Substitutions in a minibinder against SepF

The target is the cell division protein SepF, from the Terrabacteria group: MKKQAIEPTPTTPVISLQSVQKSSKVILVEPRAYAEAQDIAEHLKNKRSVVVNLQRIERDQGFRIIDFLSGTVYALGGDIQRVGTDIFLCAPENVEVAGSITEFISE

The starting binder, and first incumbent, is: GKKKFEDMSLEEKKEFALESAEEAAKGNIKILKELLEKFGISEEEIRRRVKKSRNNEVVKKSRKDFGVNEELISEEELKEIEEKILKEVFN

Predicted starting complex, target first:
């Protein structure tokens, strides 16, 4: 018989344990063409964060993907941020992105 | 055309940028319709999300990078696209 008798406060142990056990999946993609943007949208619908690397795509195709993703991410209630030169983090609704990355210093 | 970025005239870059925005709008309309019809997101919330995406800093920087500091899509053109999205979503 399984009993969850401990519910002292949701602020301390429950949040920490569930975050570890249900680690959000982060999908890494390097699309080659605009047609692959739909796959990125499907990940966001499924509550997966997506890191999109557009460094290896032709510029016209990357341009089209950014236009689509920026509208799509906001349509889904999420957010999109630059995390590097031509690298973007798309976070779905209810996923918070915290912290800072030095954007101008590349190695 | 199938020109490389470096070979595009300013006029060609402006046409490409507008076509890109309109093509992206078609994909976004499909998602917004699904949200409206299947998930019960209010029309007011859809309008708010579409408006918020227009001012996206990521898109503004991408367009400037592509246009070499030229304004490739006017504010009037962006508003027309936004209005088109909303009309098609609520139609």
């Amino acid at each position: 018989m399984k009993k969850q008798a401990i519910e002292p406060t949701p602020t301390t142990p429950v949040i920490s344990l569930q975050s570890v056990q249900k680690s959000s999946k982060v999908i890494l993609v390097e699309p080659r063409a605009y047609a692959e943007a739909q796959d990125i949208a499907e990940h966001l619908k499924n509550k997966r964060s997506v890191v999109v690397n557009l460094q290896r795509i032709e510029r016209d195709q990357g341009f089209r993907i950014i236009d689509f993703l920026s509208g799509t991410v906001y349509a889904l209630g999420g957010d999109i941020q630059r995390v590097g030169t031509d690298i973007f983090l798309c976070a779905p609704e209810n996923v918070e992105v915290a912290g800072s990355i030095t954007e101008f210093i590349s190695e | 055309g199938k020109k490389k970025f470096e070979d595009m005239s300013l006029e060609e870059k402006k046409e490409f940028a507008l076509e890109s925005a309109e093509e992206a709008a078609k994909g976004n309309i499909k998602i917004l319709k699904e949200l409206l019809e299947k998930f019960g997101i209010s029309e007011e919330e859809i309008r708010r999300r579409v408006k918020k995406s227009r001012n996206n800093e990521v898109v503004k920087k991408s367009r400037k990078d592509f246009g070499v500091n030229e304004e490739l899509i006017s504010e009037e053109e962006l508003k027309e696209i936004e209005e088109k999205i909303l009309k098609e979503v609520f139609n």

All structures and binding effects here come from computation, not experiment.

What happens with Ser20Leu, where the binder's serine in helix 1 rests against target Phe63 and hydrogen-bonds to target Asp67? The mutant ranks far worse than the incumbent, and it cannot be placed reliably on the target. Leucine lacks the hydroxyl for that bond and probably needs more room than the site offers.

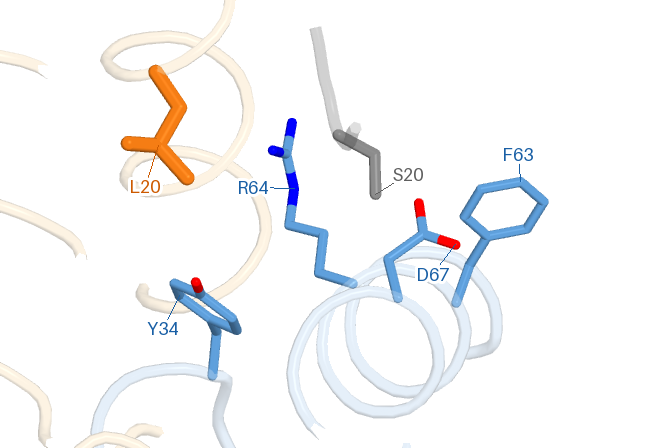
Ser20Leu, laid onto the incumbent's pose near target Phe63, Arg64 and Asp67, with the old side chain gray, the new one orange and target residues blue. Here and below, any dashes link polar atoms that lie close in one sampled model; the text counts only contacts that most of the models share.

How does Ala21Ile + Ala24Leu fare, given that in helix 1 binder Ala21 only grazes target Asp67 while binder Ala24 sits against it? It underperforms badly in silico, leaving the binding arrangement uncertain. Larger side chains may hold the two helices apart, though either substitution could be responsible.

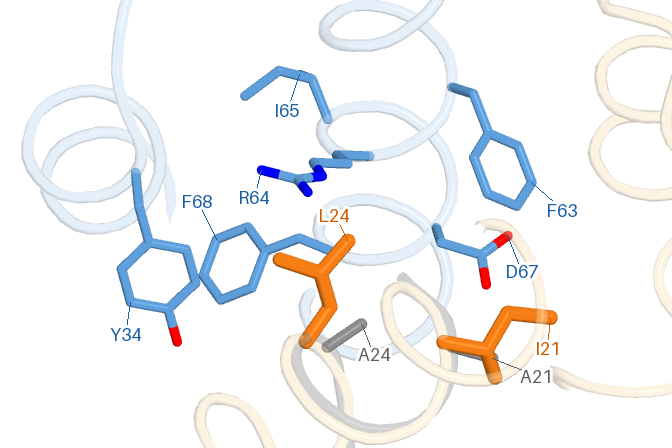
Ala21Ile + Ala24Leu beside target Phe63, Arg64, Asp67 and Phe68.

Binder Arg49, in helix 2, lies along target Tyr74, Ala75 and Gly77 and hydrogen-bonds to the backbone of that alanine. What does Arg49Gln do? It is expected to hurt greatly. Glutamine retains only the packing against target Ala75, and new contacts elsewhere with target Phe68 and Arg59 do not compensate. Arginine's reach and positive charge probably suit the exposed carbonyls at the end of this target helix.

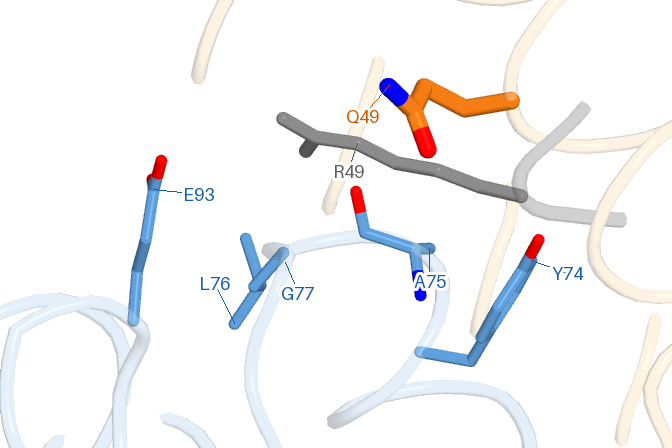
Arg49Gln with target Tyr74, Ala75, Gly77 and Glu93.

What is the effect of Ile31Gln, which replaces a helix 1 side chain nestled against target Thr72 and Leu76? This mutant comes out behind in the prediction. Glutamine trades that packing for a hydrogen bond to target Lys45. Contacts also appear elsewhere, including a salt bridge from binder Lys61 to target Glu103, but the lost nonpolar packing seems to be worth more.

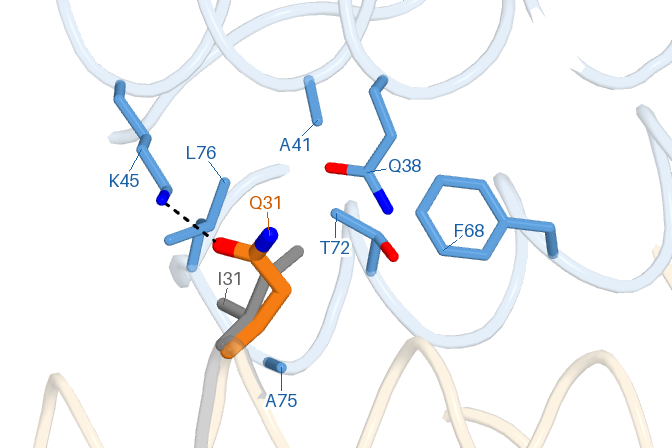
Ile31Gln among target Lys45, Phe68, Thr72 and Leu76.

Binder Glu23, in helix 1, touches target Tyr34 and forms a salt bridge with target Arg64, while binder Ile31 covers target Thr72 and Leu76. Where does Glu23Val + Ile31Lys rank? It ranks far worse, with no dependable model of the complex. Removing a charge pair and placing a charge on a largely nonpolar patch could both be costly.

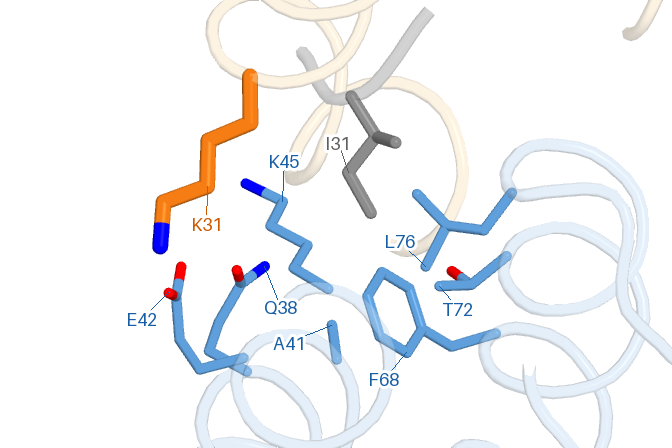
Ile31Lys, laid onto the incumbent's pose near target Lys45, Thr72 and Leu76.

And Ala24Arg + Ile31Val, which alters the binder alanine facing target Asp67 and the isoleucine on target Thr72 and Leu76? The pair falls far behind in the prediction, and its position on the target is unresolved. Arginine might in principle pair with the aspartate, but may not fit where alanine does. The shorter valine could also contribute to the loss.

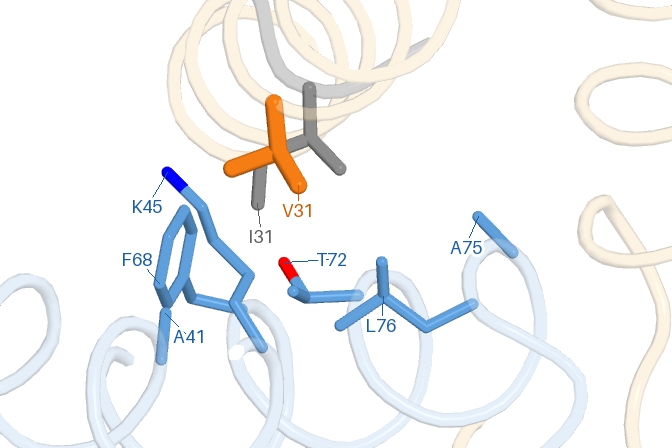
Ile31Val near target Thr72, Ala75 and Leu76.

What follows from Glu23Val + Leu32Glu, when binder Glu23 engages target Tyr34 and Arg64, and binder Leu32, further along helix 1, leans on target Ala75? The mutant underperforms severely in silico and yields no trustworthy contacts. Glutamate is probably a poor partner for alanine's methyl group. Glu23Val now appears in two poor mutants, but neither isolates its effect.

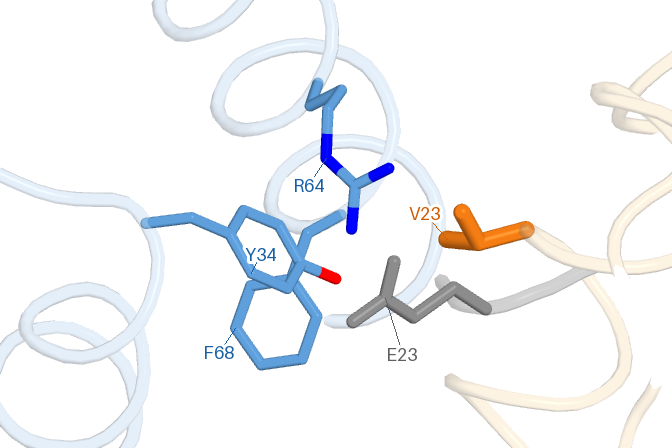
Glu23Val with target Tyr34, Arg64 and Phe68.

How does Ser20Trp compare, putting an aromatic ring in place of the binder serine that meets target Phe63 and bonds to target Asp67? It ranks far worse, and no convincing bound arrangement emerges. Aliphatic and aromatic replacements have both done badly here, suggesting a need for small size, the hydroxyl, or both.

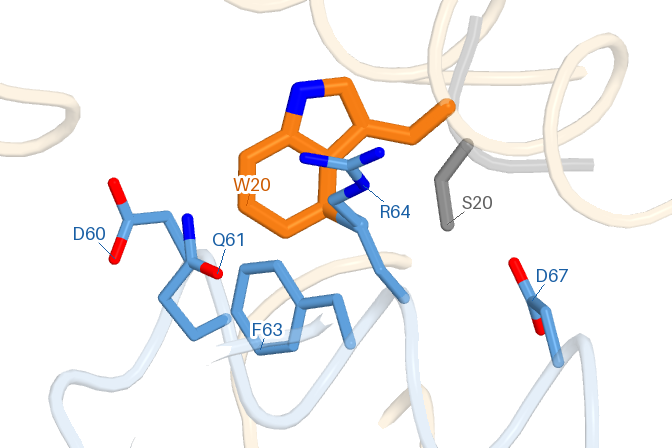
Ser20Trp beside target Asp60, Phe63, Arg64 and Asp67.

Binder Ser53, in helix 2, touches target Tyr74. What does Ser53Phe bring? It outperforms the starting design in silico and becomes the incumbent. Phenylalanine settles against target Gly71 instead of the tyrosine, and binder Asn28 switches from packing against that glycine to hydrogen-bonding with its backbone. Having no side chain, glycine leaves a shallow hollow on a helix, which the ring plausibly fills.

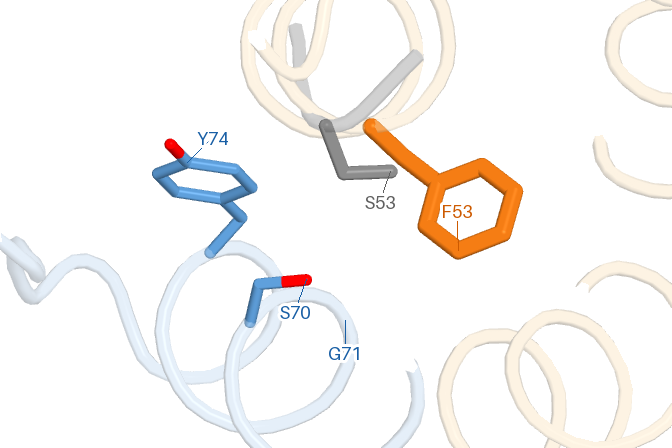
Ser53Phe with target Ser70, Gly71 and Tyr74.

With Ser53Phe carried forward, what comes of Ala17Trp + Ile31Leu, in which the old helix 1 alanine contacts target Phe63 and the isoleucine contacts target Thr72, Ala75 and Leu76? The combination is expected to hurt considerably. Both new residues keep the same partners, but binder Ala24 leaves target Asp67 and binder Asn28 loses its hydrogen bond. Tryptophan's bulk or leucine's different branching may shift the helix.

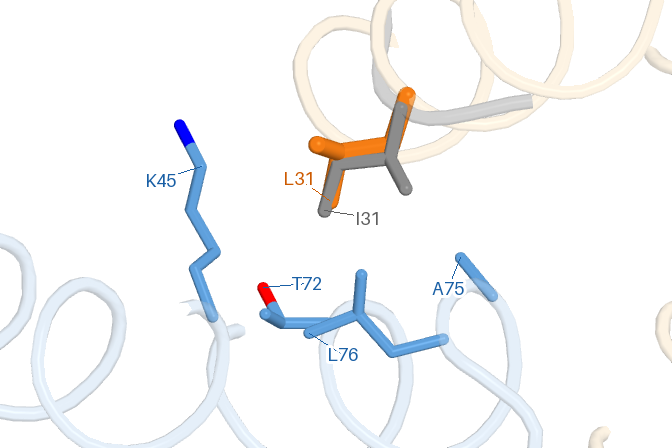
Ile31Leu near target Lys45, Thr72, Ala75 and Leu76.

In the loop between helices 2 and 3, binder Asn56 hydrogen-bonds to target Ser70 and Tyr74 and lies against the tyrosine. How does Asn56Ser do? It comes out ahead in the prediction and joins Ser53Phe in the incumbent. Serine keeps both interactions with target Tyr74 and gives up the bond to target Ser70. Binder Phe53 now reaches both of those residues, so the smaller neighbor may let its ring seat more fully.

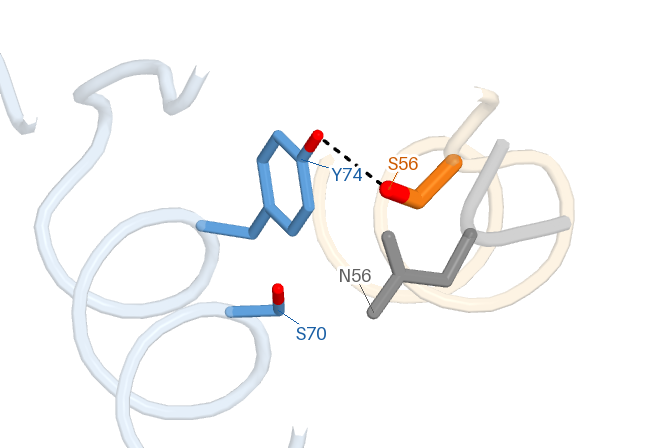
Asn56Ser beside target Ser70 and Tyr74.

What about Gly27Val + Arg63Tyr, where the binder's glycine in helix 1 has no lasting target contact and its arginine in helix 3 rests on target Phe63? This mutant ranks far worse. Valine reaches target Phe68 and tyrosine stays on target Phe63, while the bond from binder Asn28 to target Gly71 disappears. Losing a positive charge near target Asp67 might matter, but the two substitutions cannot be separated here.

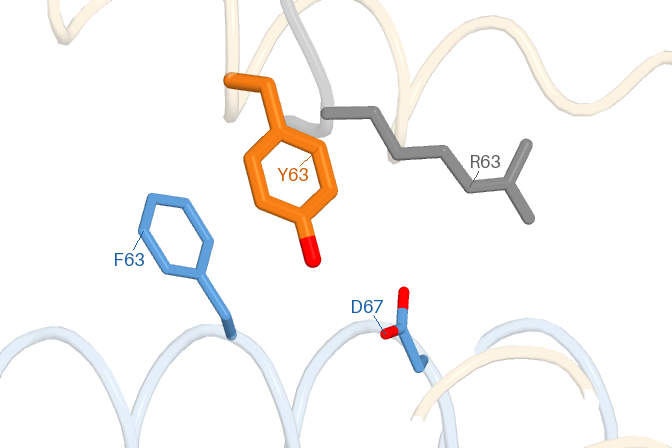
Arg63Tyr with target Phe63 and Asp67.

Binder Asn55, in helix 2, has no consistent target partner, and binder Asp65, in helix 3, just brushes target Arg59 and Arg82. What is predicted for Asn55Glu + Asp65Phe? It underperforms by a wide margin in silico. Phenylalanine contacts target Arg59, Arg82 and Phe88, and its backbone hydrogen-bonds to the first of these. However, binder Asn28 loses its hydrogen bond, and binder Arg49 and Val58 lose their packing against target Ala75 and Phe88, respectively. The local gain may come at the expense of the wider fit.

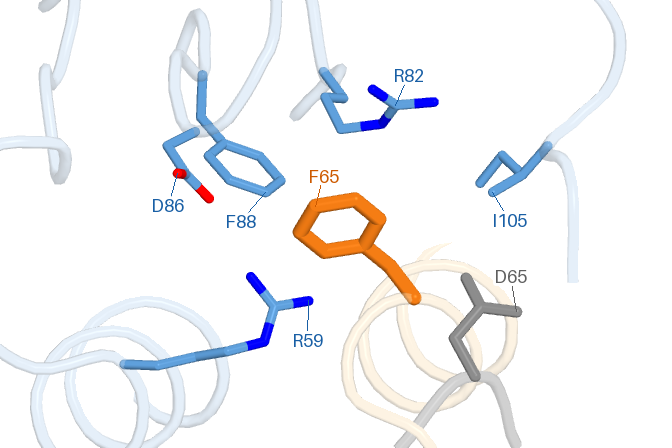
Asp65Phe near target Arg59, Arg82 and Phe88, with the old binder laid onto the new pose.

How does Lys64Glu + Asp65Phe fare, changing that same lightly engaged aspartate along with a neighboring binder lysine that makes no regular target contact? It comes out far behind in the prediction. The phenylalanine lies against target Arg59 and Asp86, again with a backbone bond to the arginine. These contacts do not explain the drop. Aspartate may suit the nearby target arginines better, but both mutants carrying Asp65Phe also add a glutamate, so the cause stays open.

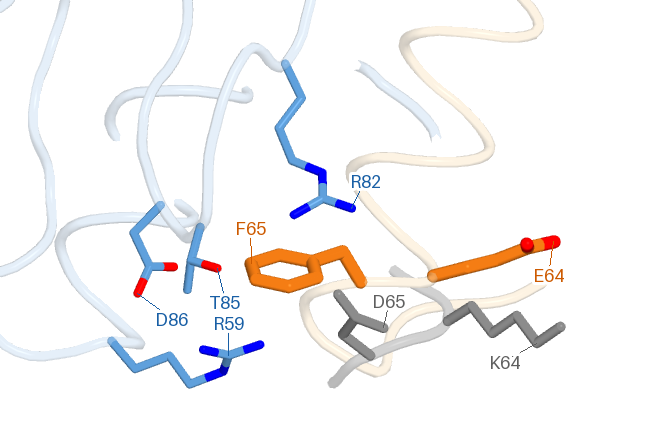
Lys64Glu + Asp65Phe with target Arg59, Arg82, Thr85 and Asp86.

What does Arg63Met do alone, at the binder position resting on target Phe63? It is expected to hurt substantially. Methionine preserves that contact, yet binder Asn28 loses its bond to target Gly71, binder Phe53 leaves target Ser70, and binder Val58 leaves target Gln81. As with tyrosine, touching the ring appears insufficient. Charge may be what is missing, since the arginine pairs with target Asp67 in the starting design, although not in the incumbent.

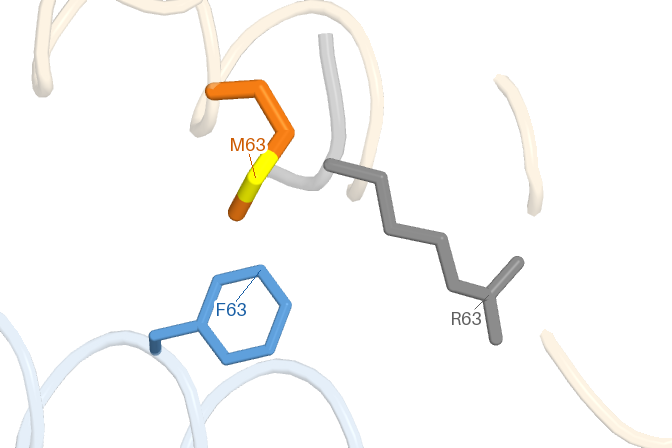
Arg63Met beside target Phe63, with the old binder laid onto the new pose.

Binder Ser20 still touches target Phe63 and bonds to target Asp67. How does Ser20Leu rank on an incumbent carrying Ser53Phe + Asn56Ser? It again ranks far worse, this time with interpretable contacts. Leucine presses on target Phe63 and Arg64 without the bond to the aspartate, while binder Phe16 parts from target Arg64 and binder Asn28 loses its hydrogen bond. This supports the inference that added packing cannot replace a small hydrogen-bonding residue here.

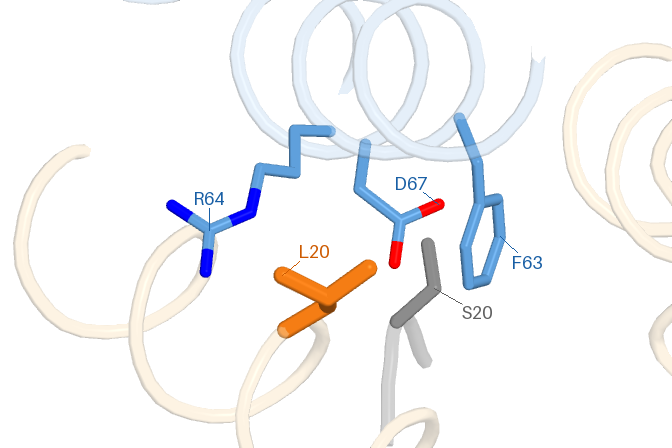
Ser20Leu with target Phe63, Arg64 and Asp67.

What is the result of Lys60Arg, at a helix 3 position with no persistent target contact? The mutant ranks about level with the incumbent and is not carried forward. Arginine finds no steady partner either, and the only gain is packing between binder Ser20 and target Asp67. Keeping the same charge away from the interface presumably changes little.

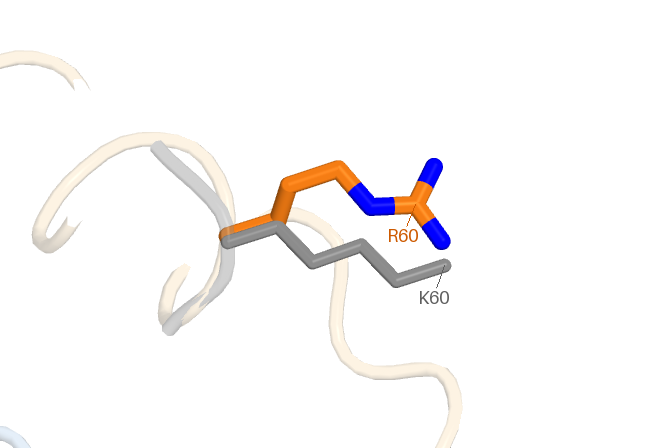
Lys60Arg, with no target residue close enough to be drawn.

Binder Gly27 lacks a stable target contact, while binder Asn28 sits on target Gly71 and bonds to its backbone. What happens with Gly27Val + Asn28Gln? The pair outperforms the incumbent in silico and is kept. Valine meets target Phe68, and glutamine spans target Gly71 and Ala75 without the hydrogen bond. Broader coverage of the target helix probably outweighs that bond. Neither substitution earns the credit alone, particularly as the same valine contact appears in the poorly ranked Gly27Val + Arg63Tyr.

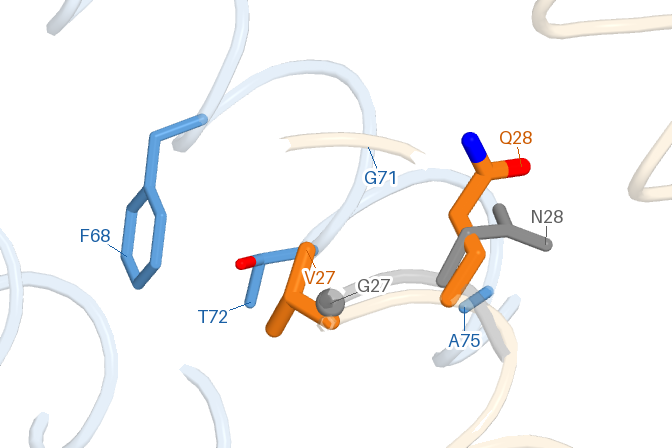
Gly27Val + Asn28Gln beside target Phe68, Gly71, Thr72 and Ala75.

The best design overall carries Gly27Val + Asn28Gln + Ser53Phe + Asn56Ser, ranks far better than the start and has a confidently predicted interface: GKKKFEDMSLEEKKEFALESAEEAAKVQIKILKELLEKFGISEEEIRRRVKKFRNSEVVKKSRKDFGVNEELISEEELKEIEEKILKEVFN

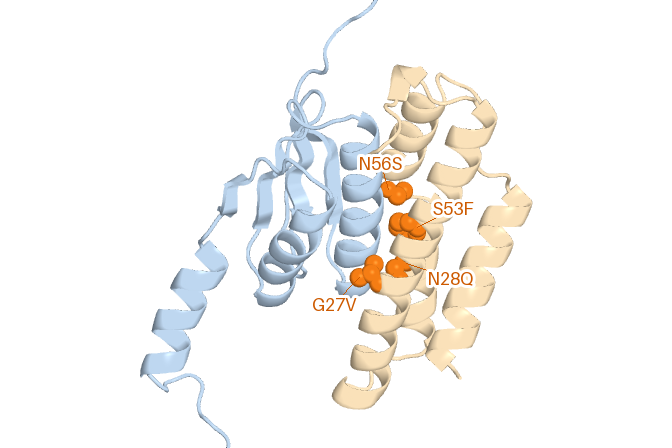
The whole final complex, with the target pale blue, the binder pale orange and the side chains that differ from the start as orange spheres.

Against SepF, the predictions favor close coverage of the target helix running through Phe63 to Leu76. Around target Gly71 and Tyr74, they prefer an aromatic ring at binder position 53 and a small hydrogen-bonding residue at 56. Binder Val27 and Gln28, taken together, add packing on target Phe68 and Ala75. A nonpolar isoleucine at binder position 31 suits target Thr72 and Leu76, and the long, positive binder Arg49 serves the helix end, where it also pairs with target Glu93 in the final model.

Near target Phe63 and Asp67, the predictions favor keeping the small, polar binder Ser20 and the charged binder Arg63. They disfavor bulk at binder position 20, a polar side chain at 31 and the neutral replacements tried at 49 and 63. With less certainty, because the evidence comes from paired substitutions, they also argue against enlarging binder Ala17, Ala21 or Ala24, putting a charge in place of binder Leu32, or making binder Glu23 or Asp65 hydrophobic.